Mutating a minibinder against an asparagine synthetase domain-containing protein

The site on this target, an asparagine synthetase domain-containing protein from Bacillota, poses a problem of mixed chemistry. Its helices set hydrophobic side chains beside charged ones, while its loops offer more hydrophobic groups among polar backbone atoms. A binder has to compensate for the water it displaces from each. All structures and binding changes here are computed, not measured in the lab.

Target sequence: MSNKVAVLFTGGRDSSLVACLEALQGREVHLLTCNSGIGIGSELSQIRVDQLMDKFPNEIKGRTILPTYGLFRSIAIEHLEEDFRRFGINLVLLGDKLAIHAAATVYCLQNGITRIVDGCVGYQEDLAEQKEASIELLKDFERQYGIDYESPIYHYGSQDDVKYALLTLGLSSKSLEGVSIFGDAFSEPTNEQVTEYITGKLPICENHIEWMTNTASLVERTKYVSPKLTV

Starting binder, 76 residues: SMQERLRRAKRRVEELFSGGDDPDPEALIEMMIELLRIFVRLYDDDGDDEDMRELYELMNDFYRRYRKSQRRAKRR

The predicted pose of the binder on its target:
């Protein structure tokens, strides 16, 4: 239970390396791939899953696909025009990141996992979801649920460092990640923009998590059975 | 049709950036809005993969040009 980790997994170099690093520590690795419906070529990631399971058969048992279509639509798409006019920049992939965290949090609560990791790197900080401000806000968010969120390779100096690490582990250095239709490598948001976006959207994530783990519904069902419990 | 909408969008992107000067800021905003509307239509209708890939290329091309225009405006 305390030795479990959820890896936010895309099949790319960064998330693949993070999966390896967690497995090398002897952790039980849960690879989580979220499907918001915006990926192109997302099926390539299965090749990486197979490679990782071959290398770490005791630690990595497979990959779980979490449907995030509804979360992504609620967070990023419902107010897409309004958000673009307000911020002057496209933040849809930051909204996808929030959907991923909401779905992953539900998974972690249901499976007794208290550690989430991803492959965010500081040399890609021009991407909204990899900015330090975004990561720190999401660490605070996950802490509300008793979950430690970390980006273990954030301080790697370059993509070559990641490629070298993968090759040293005997894995292909190819990226087996699909691409997003938005190609958000061209988004250069400010810390203020990401903070305002995340802060405004987190209530949607919190409501989803509460709904999926609805204690009030469980209490209501227990009431109808409580005569048996009081005997 | 979606193919005709994408063709018109491509033409409009080229027209916005065909002049020697930076495009009208309001026209750039409306172009991005139209691209996002095309995305929402394809996303909600589970649109054809070829159309999605064509939109991907157009959005990335437009956004690259949009960012260059914004950086030049800031230097002034």
């Amino acid at each position: 239970m305390s030795n479990k980790v959820a890896v936010l997994f895309t099949g790319g170099r960064d998330s693949s390396l993070v999966a390896c690093l967690e497995a090398l520590q002897g952790r039980e690795v849960h690879l989580l791939t979220c499907n918001s419906g915006i990926g192109i070529g997302s099926e390539l990631s299965q090749i990486r899953v197979d490679q990782l399971m071959d290398k770490f058969p005791n630690e990595i048992k497979g990959r779980t696909i979490l449907p995030t279509y509804g979360l992504f639509r609620s967070i990023a798409i419902e107010h897409l025009e309004e958000d673009f006019r307000r911020f002057g920049i496209n933040l849809v992939l930051l909204g996808d990141k929030l959907a991923i965290h909401a779905a992953a949090t539900v998974y972690c609560l249901q499976n007794g996992i208290t550690r989430i990791v991803d492959g965010c790197v500081g040399y890609q900080e021009d991407l909204a979801e990899q900015k330090e401000a975004s990561i720190e806000l999401l660490k605070d968010f996950e802490r509300q649920y008793g979950i430690d969120y970390e980006s273990p390779i954030y301080h790697y100096g370059s993509q070559d460092d990641v490629k070298y690490a993968l090759l040293t582990l005997g894995l292909s250095s190819k990226s087996l990640e699909g691409v997003s239709i938005f190609g958000d490598a061209f988004s250069e948001p400010t810390n203020e923009q990401v903070t305002e976006y995340i802060t405004g959207k987190l209530p949607i994530c919190e409501n989803h998590i509460e709904w999926m783990t609805n204690t009030a519904s469980l209490v209501e069902r227990t009431k109808y059975v409580s005569p048996k419990l009081t005997v | 049709s979606m193919q005709e909408r994408l063709r018109r969008a491509k033409r409009r992107v080229e027209e916005l950036f065909s002049g020697g000067d930076d495009p009208d800021p309001e026209a750039l905003i409306e172009m991005m809005i139209e691209l996002l509307r095309i995305f929402v239509r394809l996303y909600d209708d589970d649109g054809d993969d070829e159309d999605m890939r064509e939109l991907y290329e157009l959005m990335n091309d437009f956004y690259r040009r949009y960012r260059k225009s914004q950086r030049r405006a800031k230097r002034r």

The binder lays helix 2 mainly against the target's helical surface, from Tyr69 to Arg85, and helix 3 against the target loops around Ile40 and Ile181. Each step mutates the working design, meaning the best binder so far, and is compared with it.

Step 1 changes leucine 36 to lysine in helix 2 and leucine 55 to glutamate in helix 3. Leu36 rests against target Leu80 and Phe84, and Leu55 against target Ile181. The variant is predicted to bind the target far worse. No reliable pose emerges, but a likely cause is the cost of burying charges against hydrophobic side chains. Either mutation could be responsible.

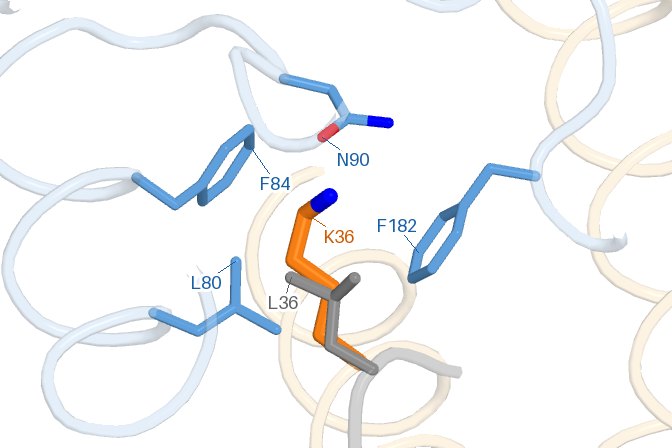
Leucine 36 to lysine, with the old side chain in gray, the new one in orange, and target Leu80, Phe84, Asn90 and Phe182 in blue. Only one of the repeated predictions is pictured each time, with dashes for its possible hydrogen bonds; the text follows the consensus of the predictions, so the two can differ.

Step 2 changes leucine 36 to tyrosine and phenylalanine 39 to leucine, both in helix 2. Leu36 touches target Leu80 and Phe84, while Phe39 sits among target Ile38, Ile77, Ile181 and Phe182. Together, the mutations compromise the predicted affinity. The variant cannot be placed with confidence. Tyrosine may crowd one position, or leucine may underfill the other.

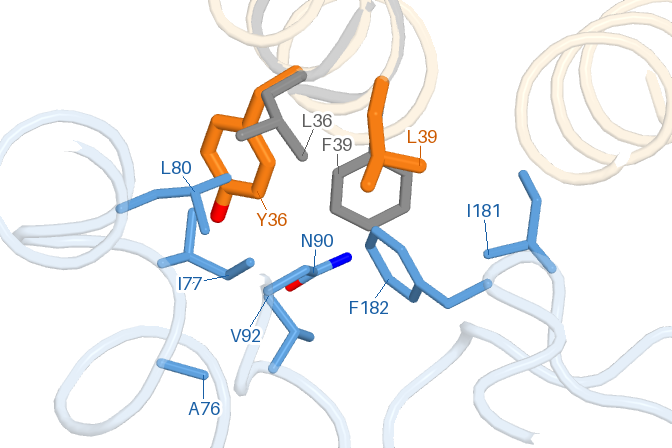
Leucine 36 to tyrosine and phenylalanine 39 to leucine, overlaid on the earlier pose near target Ile77, Leu80, Ile181 and Phe182.

Step 3 changes tyrosine 43 to tryptophan in helix 2 and aspartate 49 to glutamate in helix 3. Tyr43 hydrogen-bonds to the backbone of target Ser36 and touches target Gly37, Ile38, Tyr69 and Phe72; Asp49 has no lasting contact. The variant shows improved predicted binding, and both mutations are kept. Trp43 retains the hydrogen bond and trades target Ile38 for Arg73 and Ile77, while Glu49 reaches target Ile40. The broader ring, the longer acid or both may cover the surface better.

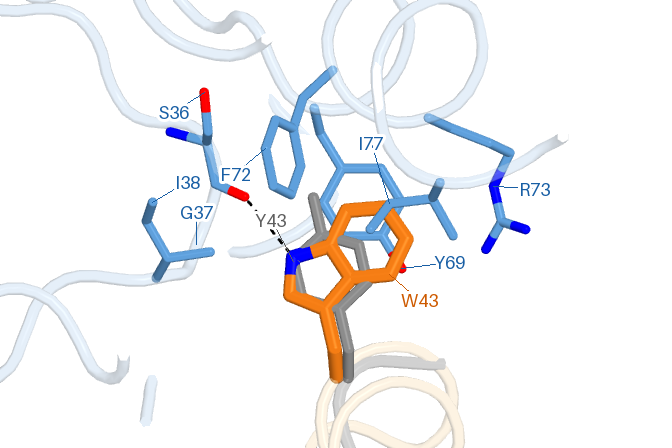
Tyrosine 43 to tryptophan among target Ser36, Tyr69, Phe72, Arg73 and Ile77.

Step 4 changes leucine 36 to asparagine and tyrosine 63 to leucine. Leu36 meets target Leu80, Phe84 and Asn90. Tyr63, in helix 3, lies along target Asp184 to Phe186 and hydrogen-bonds to the backbone of target Ser187. This binder is expected to engage the target far less tightly than the working design does. Its pose is uncertain, though a polar amide plausibly suits the hydrophobic surroundings of position 36 poorly. Losing the tyrosine may also contribute.

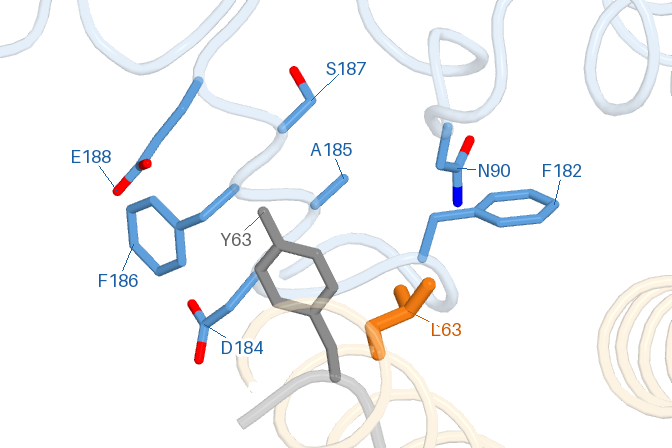
Tyrosine 63 to leucine beside target Asp184, Ala185, Phe186 and Ser187.

Step 5 changes glutamate 49 to asparagine and arginine 67 to proline, both in helix 3. Glu49 touches target Ile40, and Arg67 forms a salt bridge with target Glu188. The variant is predicted to bind worse. Neither new residue holds a contact, and the binder shifts, separating its Leu55 from target Ile181. Proline, which lacks a backbone amide hydrogen, may disturb the helix, although the lost contacts could suffice.

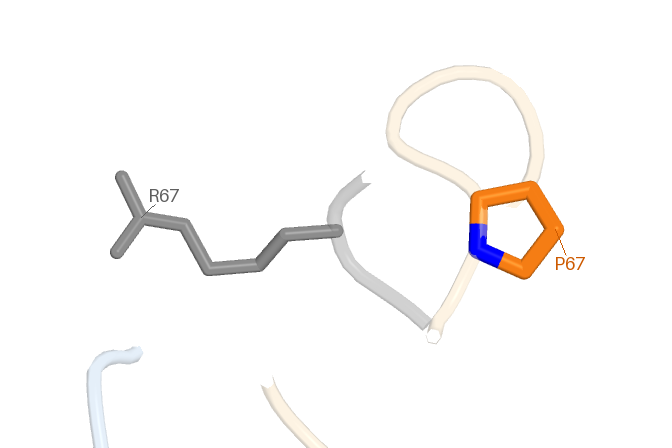
Arginine 67 to proline, with the earlier binder overlaid on the variant's pose.

Step 6 changes tyrosine 63 to glutamate and arginine 71 to tyrosine. Tyr63 lines the target loop from Asp184 to Ser187, and Arg71, further along helix 3, pairs with target Glu188. The mutations give a severely compromised predicted affinity. Glu63 touches only target Ala185, Tyr71 finds no steady partner, and the pose moves, pulling binder Leu36 off target Phe84. Adding an acid while removing a base probably sits badly with this acidic loop.

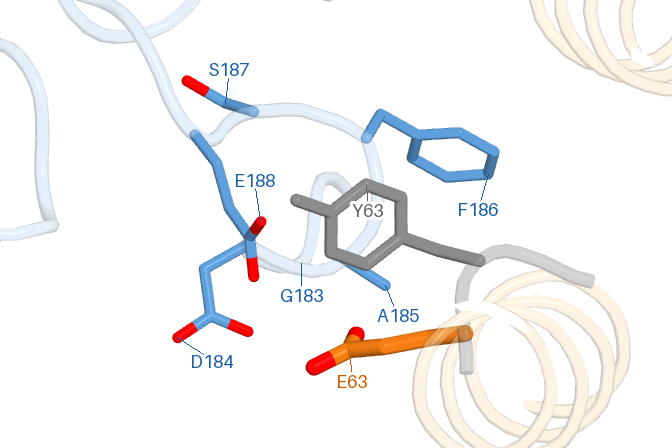
Tyrosine 63 to glutamate near target Asp184, Ala185, Phe186 and Glu188.

Step 7 changes methionine 52 to lysine in helix 3, where the methionine leans on target Ile181. The variant shows improved computed binding and becomes the working design. Lys52 keeps that contact, adds target Ile40 and hydrogen-bonds to the backbone of target Gly37. Binder Glu49 also gains a bond to the backbone of target Gly41. Lysine likely fits because its carbon chain packs much as methionine does, while its amino group can donate to a loop carbonyl.

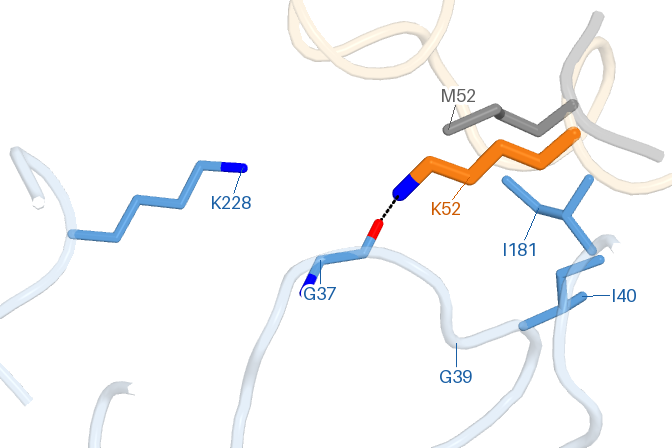
Methionine 52 to lysine among target Gly37, Gly39, Ile40 and Ile181.

Step 8 changes tyrosine 63 to threonine. The tyrosine now contacts target Ala185 and Phe186 and hydrogen-bonds to target Glu188. The binder bearing threonine is predicted to engage the target about as tightly as the working design, which stays unchanged. Thr63 touches just Ala185 on the target, and binder Arg67 gains a bond to the backbone of target Asp184. The ring therefore seems dispensable.

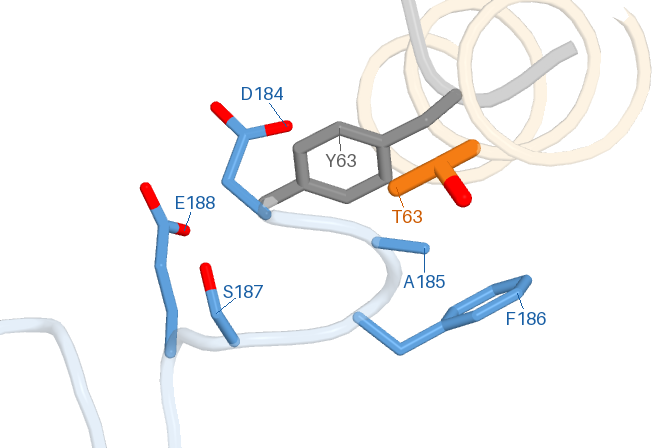
Tyrosine 63 to threonine alongside target residues Asp184 to Glu188.

Step 9 changes tyrosine 56 to leucine in helix 3. The tyrosine spans both target loops, touching Ile40, Val179, Ile181 and Gly183. The variant is predicted to bind far worse. Leu56 reaches only target Ile40 and Ile181, and the binder settles differently, rearranging contacts as far away as helix 2. This single mutation suggests that the long, flat tyrosine helps set the whole binder's position.

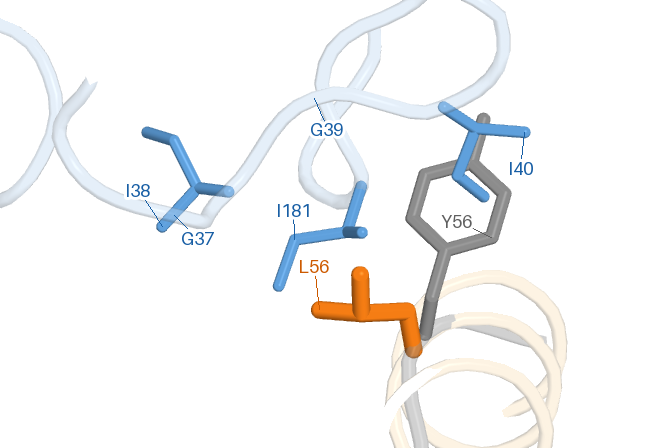
Tyrosine 56 to leucine near target Ile38, Ile40 and Ile181, with the earlier binder overlaid on the variant's pose.

Step 10 changes leucine 55 to phenylalanine and tyrosine 66 to leucine. These helix 3 residues touch target Ile181 and Phe186, respectively. The pair sharply lowers the predicted affinity. Without a dependable pose, the contacts cannot show whether added bulk at 55 or the missing ring at 66 is at fault.

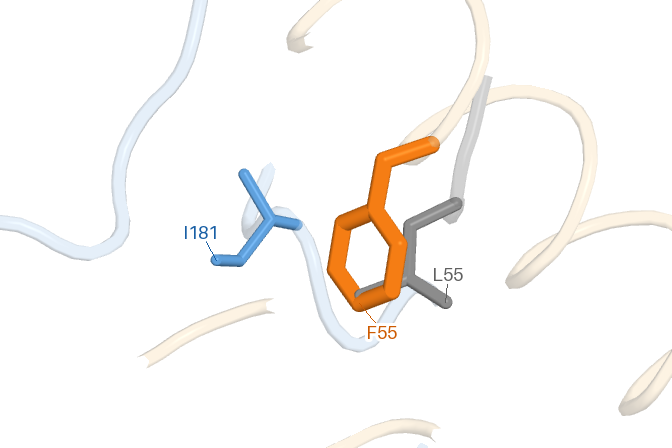
Leucine 55 to phenylalanine next to target Ile181.

Step 11 changes isoleucine 38 to valine in helix 2 and methionine 59 to phenylalanine in helix 3. The binder's Ile38 makes no stable target contact, while Met59 meets target Phe182. The variant shows improved predicted binding, and both mutations carry forward. Val38 stays off the interface, Phe59 touches target Ile181 as well as Phe182, and binder Lys52 adds a bond to the backbone of target Gly39. Fuller packing by the rigid ring is a plausible reason, though neither mutation is tested alone.

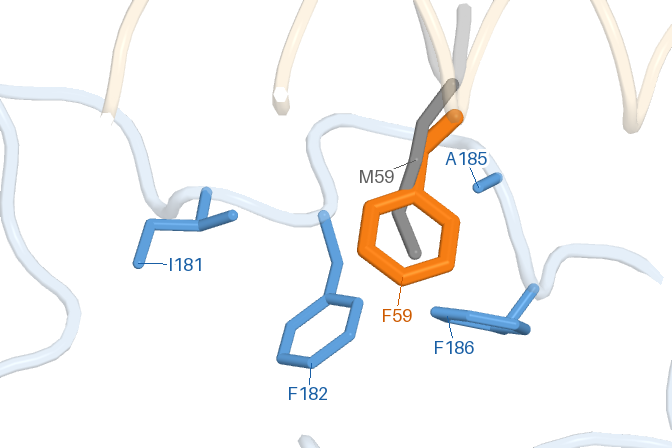
Methionine 59 to phenylalanine near target Ile181, Phe182, Ala185 and Phe186.

Step 12 changes isoleucine 33 to glutamate and lysine 52 to glutamine. Ile33, in helix 2, lies against target Glu81, Phe84 and Arg85, and Lys52 bonds to the backbone of target Gly37 and Gly39. This binder is expected to engage the target less tightly than the working design does. Glu33 gains a salt bridge with target Arg85 but leaves Phe84 and sits near the like charge of Glu81. Gln52 keeps the lysine's packing without its hydrogen bonds. Either drawback could outweigh the new bridge.

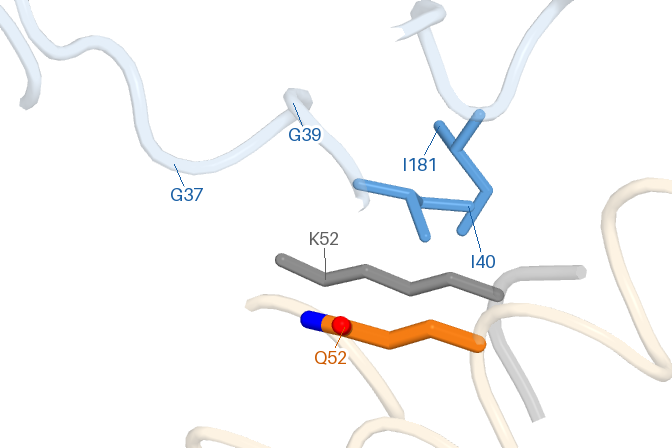
Lysine 52 to glutamine among target Gly37, Gly39, Ile40 and Ile181.

Step 13 changes phenylalanine 39 to tyrosine and glutamate 49 to methionine. Phe39 is surrounded by target Ile38, Phe72, Ile77, Leu80, Ile181 and Phe182, while Glu49 contacts target Ile40 and the Gly41 backbone. The variant is predicted to bind far worse. Tyr39 loses target Leu80, Met49 loses the backbone hydrogen bond, and binder Ile33 and Leu36 leave target Phe84. A hydroxyl in such a hydrophobic pocket is probably costly, though the methionine may share the blame.

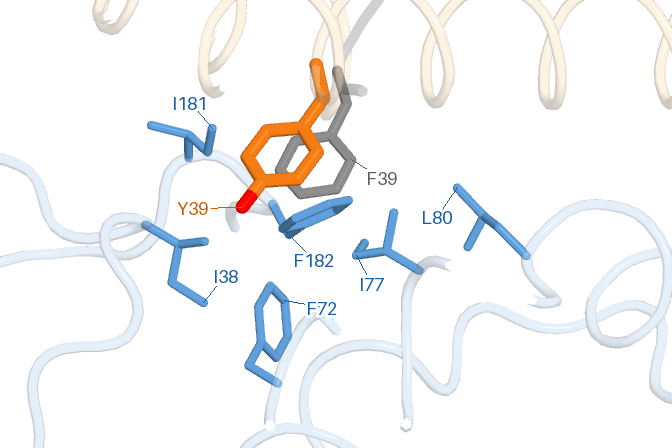
Phenylalanine 39 to tyrosine among target Ile38, Phe72, Ile77, Leu80, Ile181 and Phe182.

Step 14 changes glutamate 49 to histidine and arginine 71 to asparagine. Glu49 holds its contacts with target Ile40 and Gly41 close to the like-charged target Glu43, and Arg71 pairs with target Glu188. Introduced into the binder, the mutations compromise the computed affinity. His49 keeps only target Ile40, Asn71 has no regular partner, and binder Lys52 loses its bond to target Gly39. The missing polar contacts appear to matter more than any relief of repulsion.

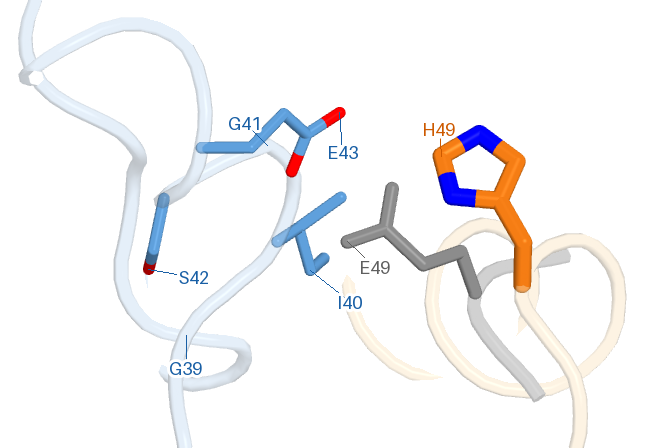
Glutamate 49 to histidine beside target Ile40, Gly41 and Glu43.

Step 15 changes tyrosine 63 to glutamine and tyrosine 66 to arginine. Tyr63 touches target Ala185 and Phe186, whereas Tyr66 now only grazes target Phe84 and Gly88. The variant shows essentially unchanged predicted binding and is not kept. Gln63 hydrogen-bonds to target Asp184, perhaps offsetting the lost packing, and Arg66 remains at the margin.

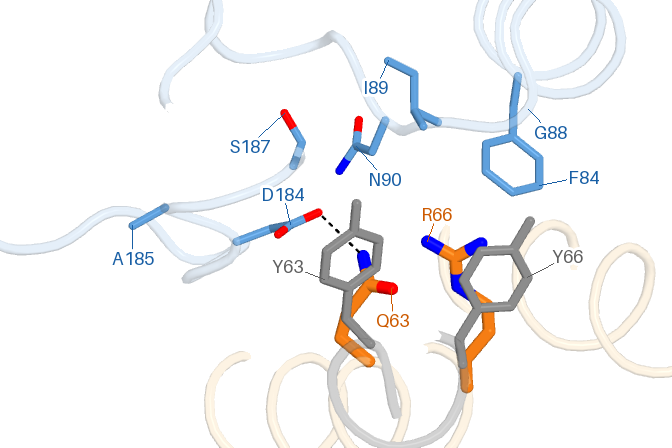
Tyrosine 63 to glutamine and tyrosine 66 to arginine near target Phe84, Gly88, Asp184 and Ala185.

Step 16 changes methionine 32 to phenylalanine and tyrosine 63 to threonine. Met32, in helix 2, touches target Phe84 and Phe186, and Tyr63 touches target Ala185 and Phe186. This binder is predicted to engage the target more tightly than the working design does, and both mutations are kept. Phe32 adds target Asn90 and Ala185, Thr63 bonds to the backbone of target Asp184 and Ala185, and binder Ile29, Phe62 and Tyr66 gain contacts along that loop. Threonine alone makes little difference in step 8, which points to Phe32 or the combination, although the working design has changed in between.

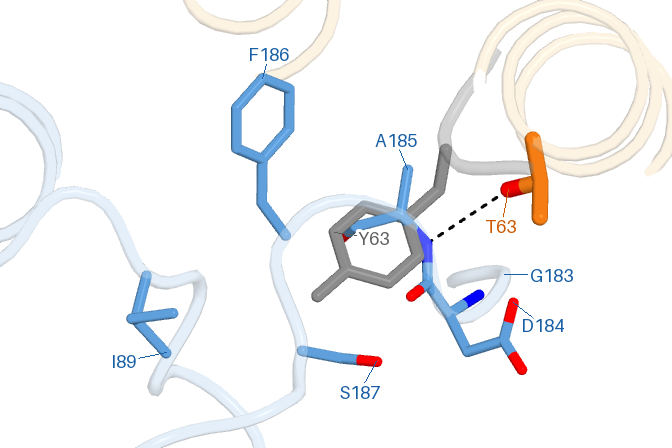
Tyrosine 63 to threonine beside target Gly183, Asp184, Ala185 and Phe186.

The step 16 design is the best overall and is predicted to bind far better than the starting binder, with a confidently modelled interface. It carries Phe32, Val38, Trp43, Glu49, Lys52, Phe59 and Thr63.

Final sequence: SMQERLRRAKRRVEELFSGGDDPDPEALIEMFIELLRVFVRLWDDDGDEEDKRELYELFNDFTRRYRKSQRRAKRR

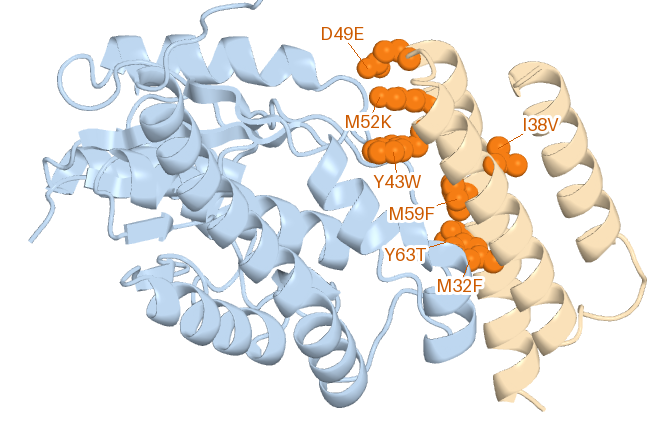
The final complex, with the target in pale blue, the binder in pale orange and the side chains that differ from the start as orange spheres.

The predictions favor a binder with a hydrophobic, largely aromatic center. On helix 2, that means phenylalanine at 32 against target Phe84 and Phe186, aliphatic residues at 33 and 36 against target Phe84, phenylalanine in the pocket at 39, and tryptophan at 43 by target Tyr69 and Phe72. On helix 3, it means leucine at 55, tyrosine at 56 and phenylalanine at 59 around target Ile181. At the edges, they favor side chains that hydrogen-bond to the target's loop backbone, namely Glu49, Lys52 and Thr63, although position 63 also accepts tyrosine or glutamine. Binder Glu30, Arg37 and Asp44 complement the charges of target Arg85, Glu81 and Arg73.

The clearest evidence is for Lys52 and Tyr56, each isolated by a single mutation. Paired mutations suggest, less firmly, avoiding charged or polar groups at 33, 36, 39 and 55, proline within helix 3, and a more negative surface facing target Asp184 and Glu188.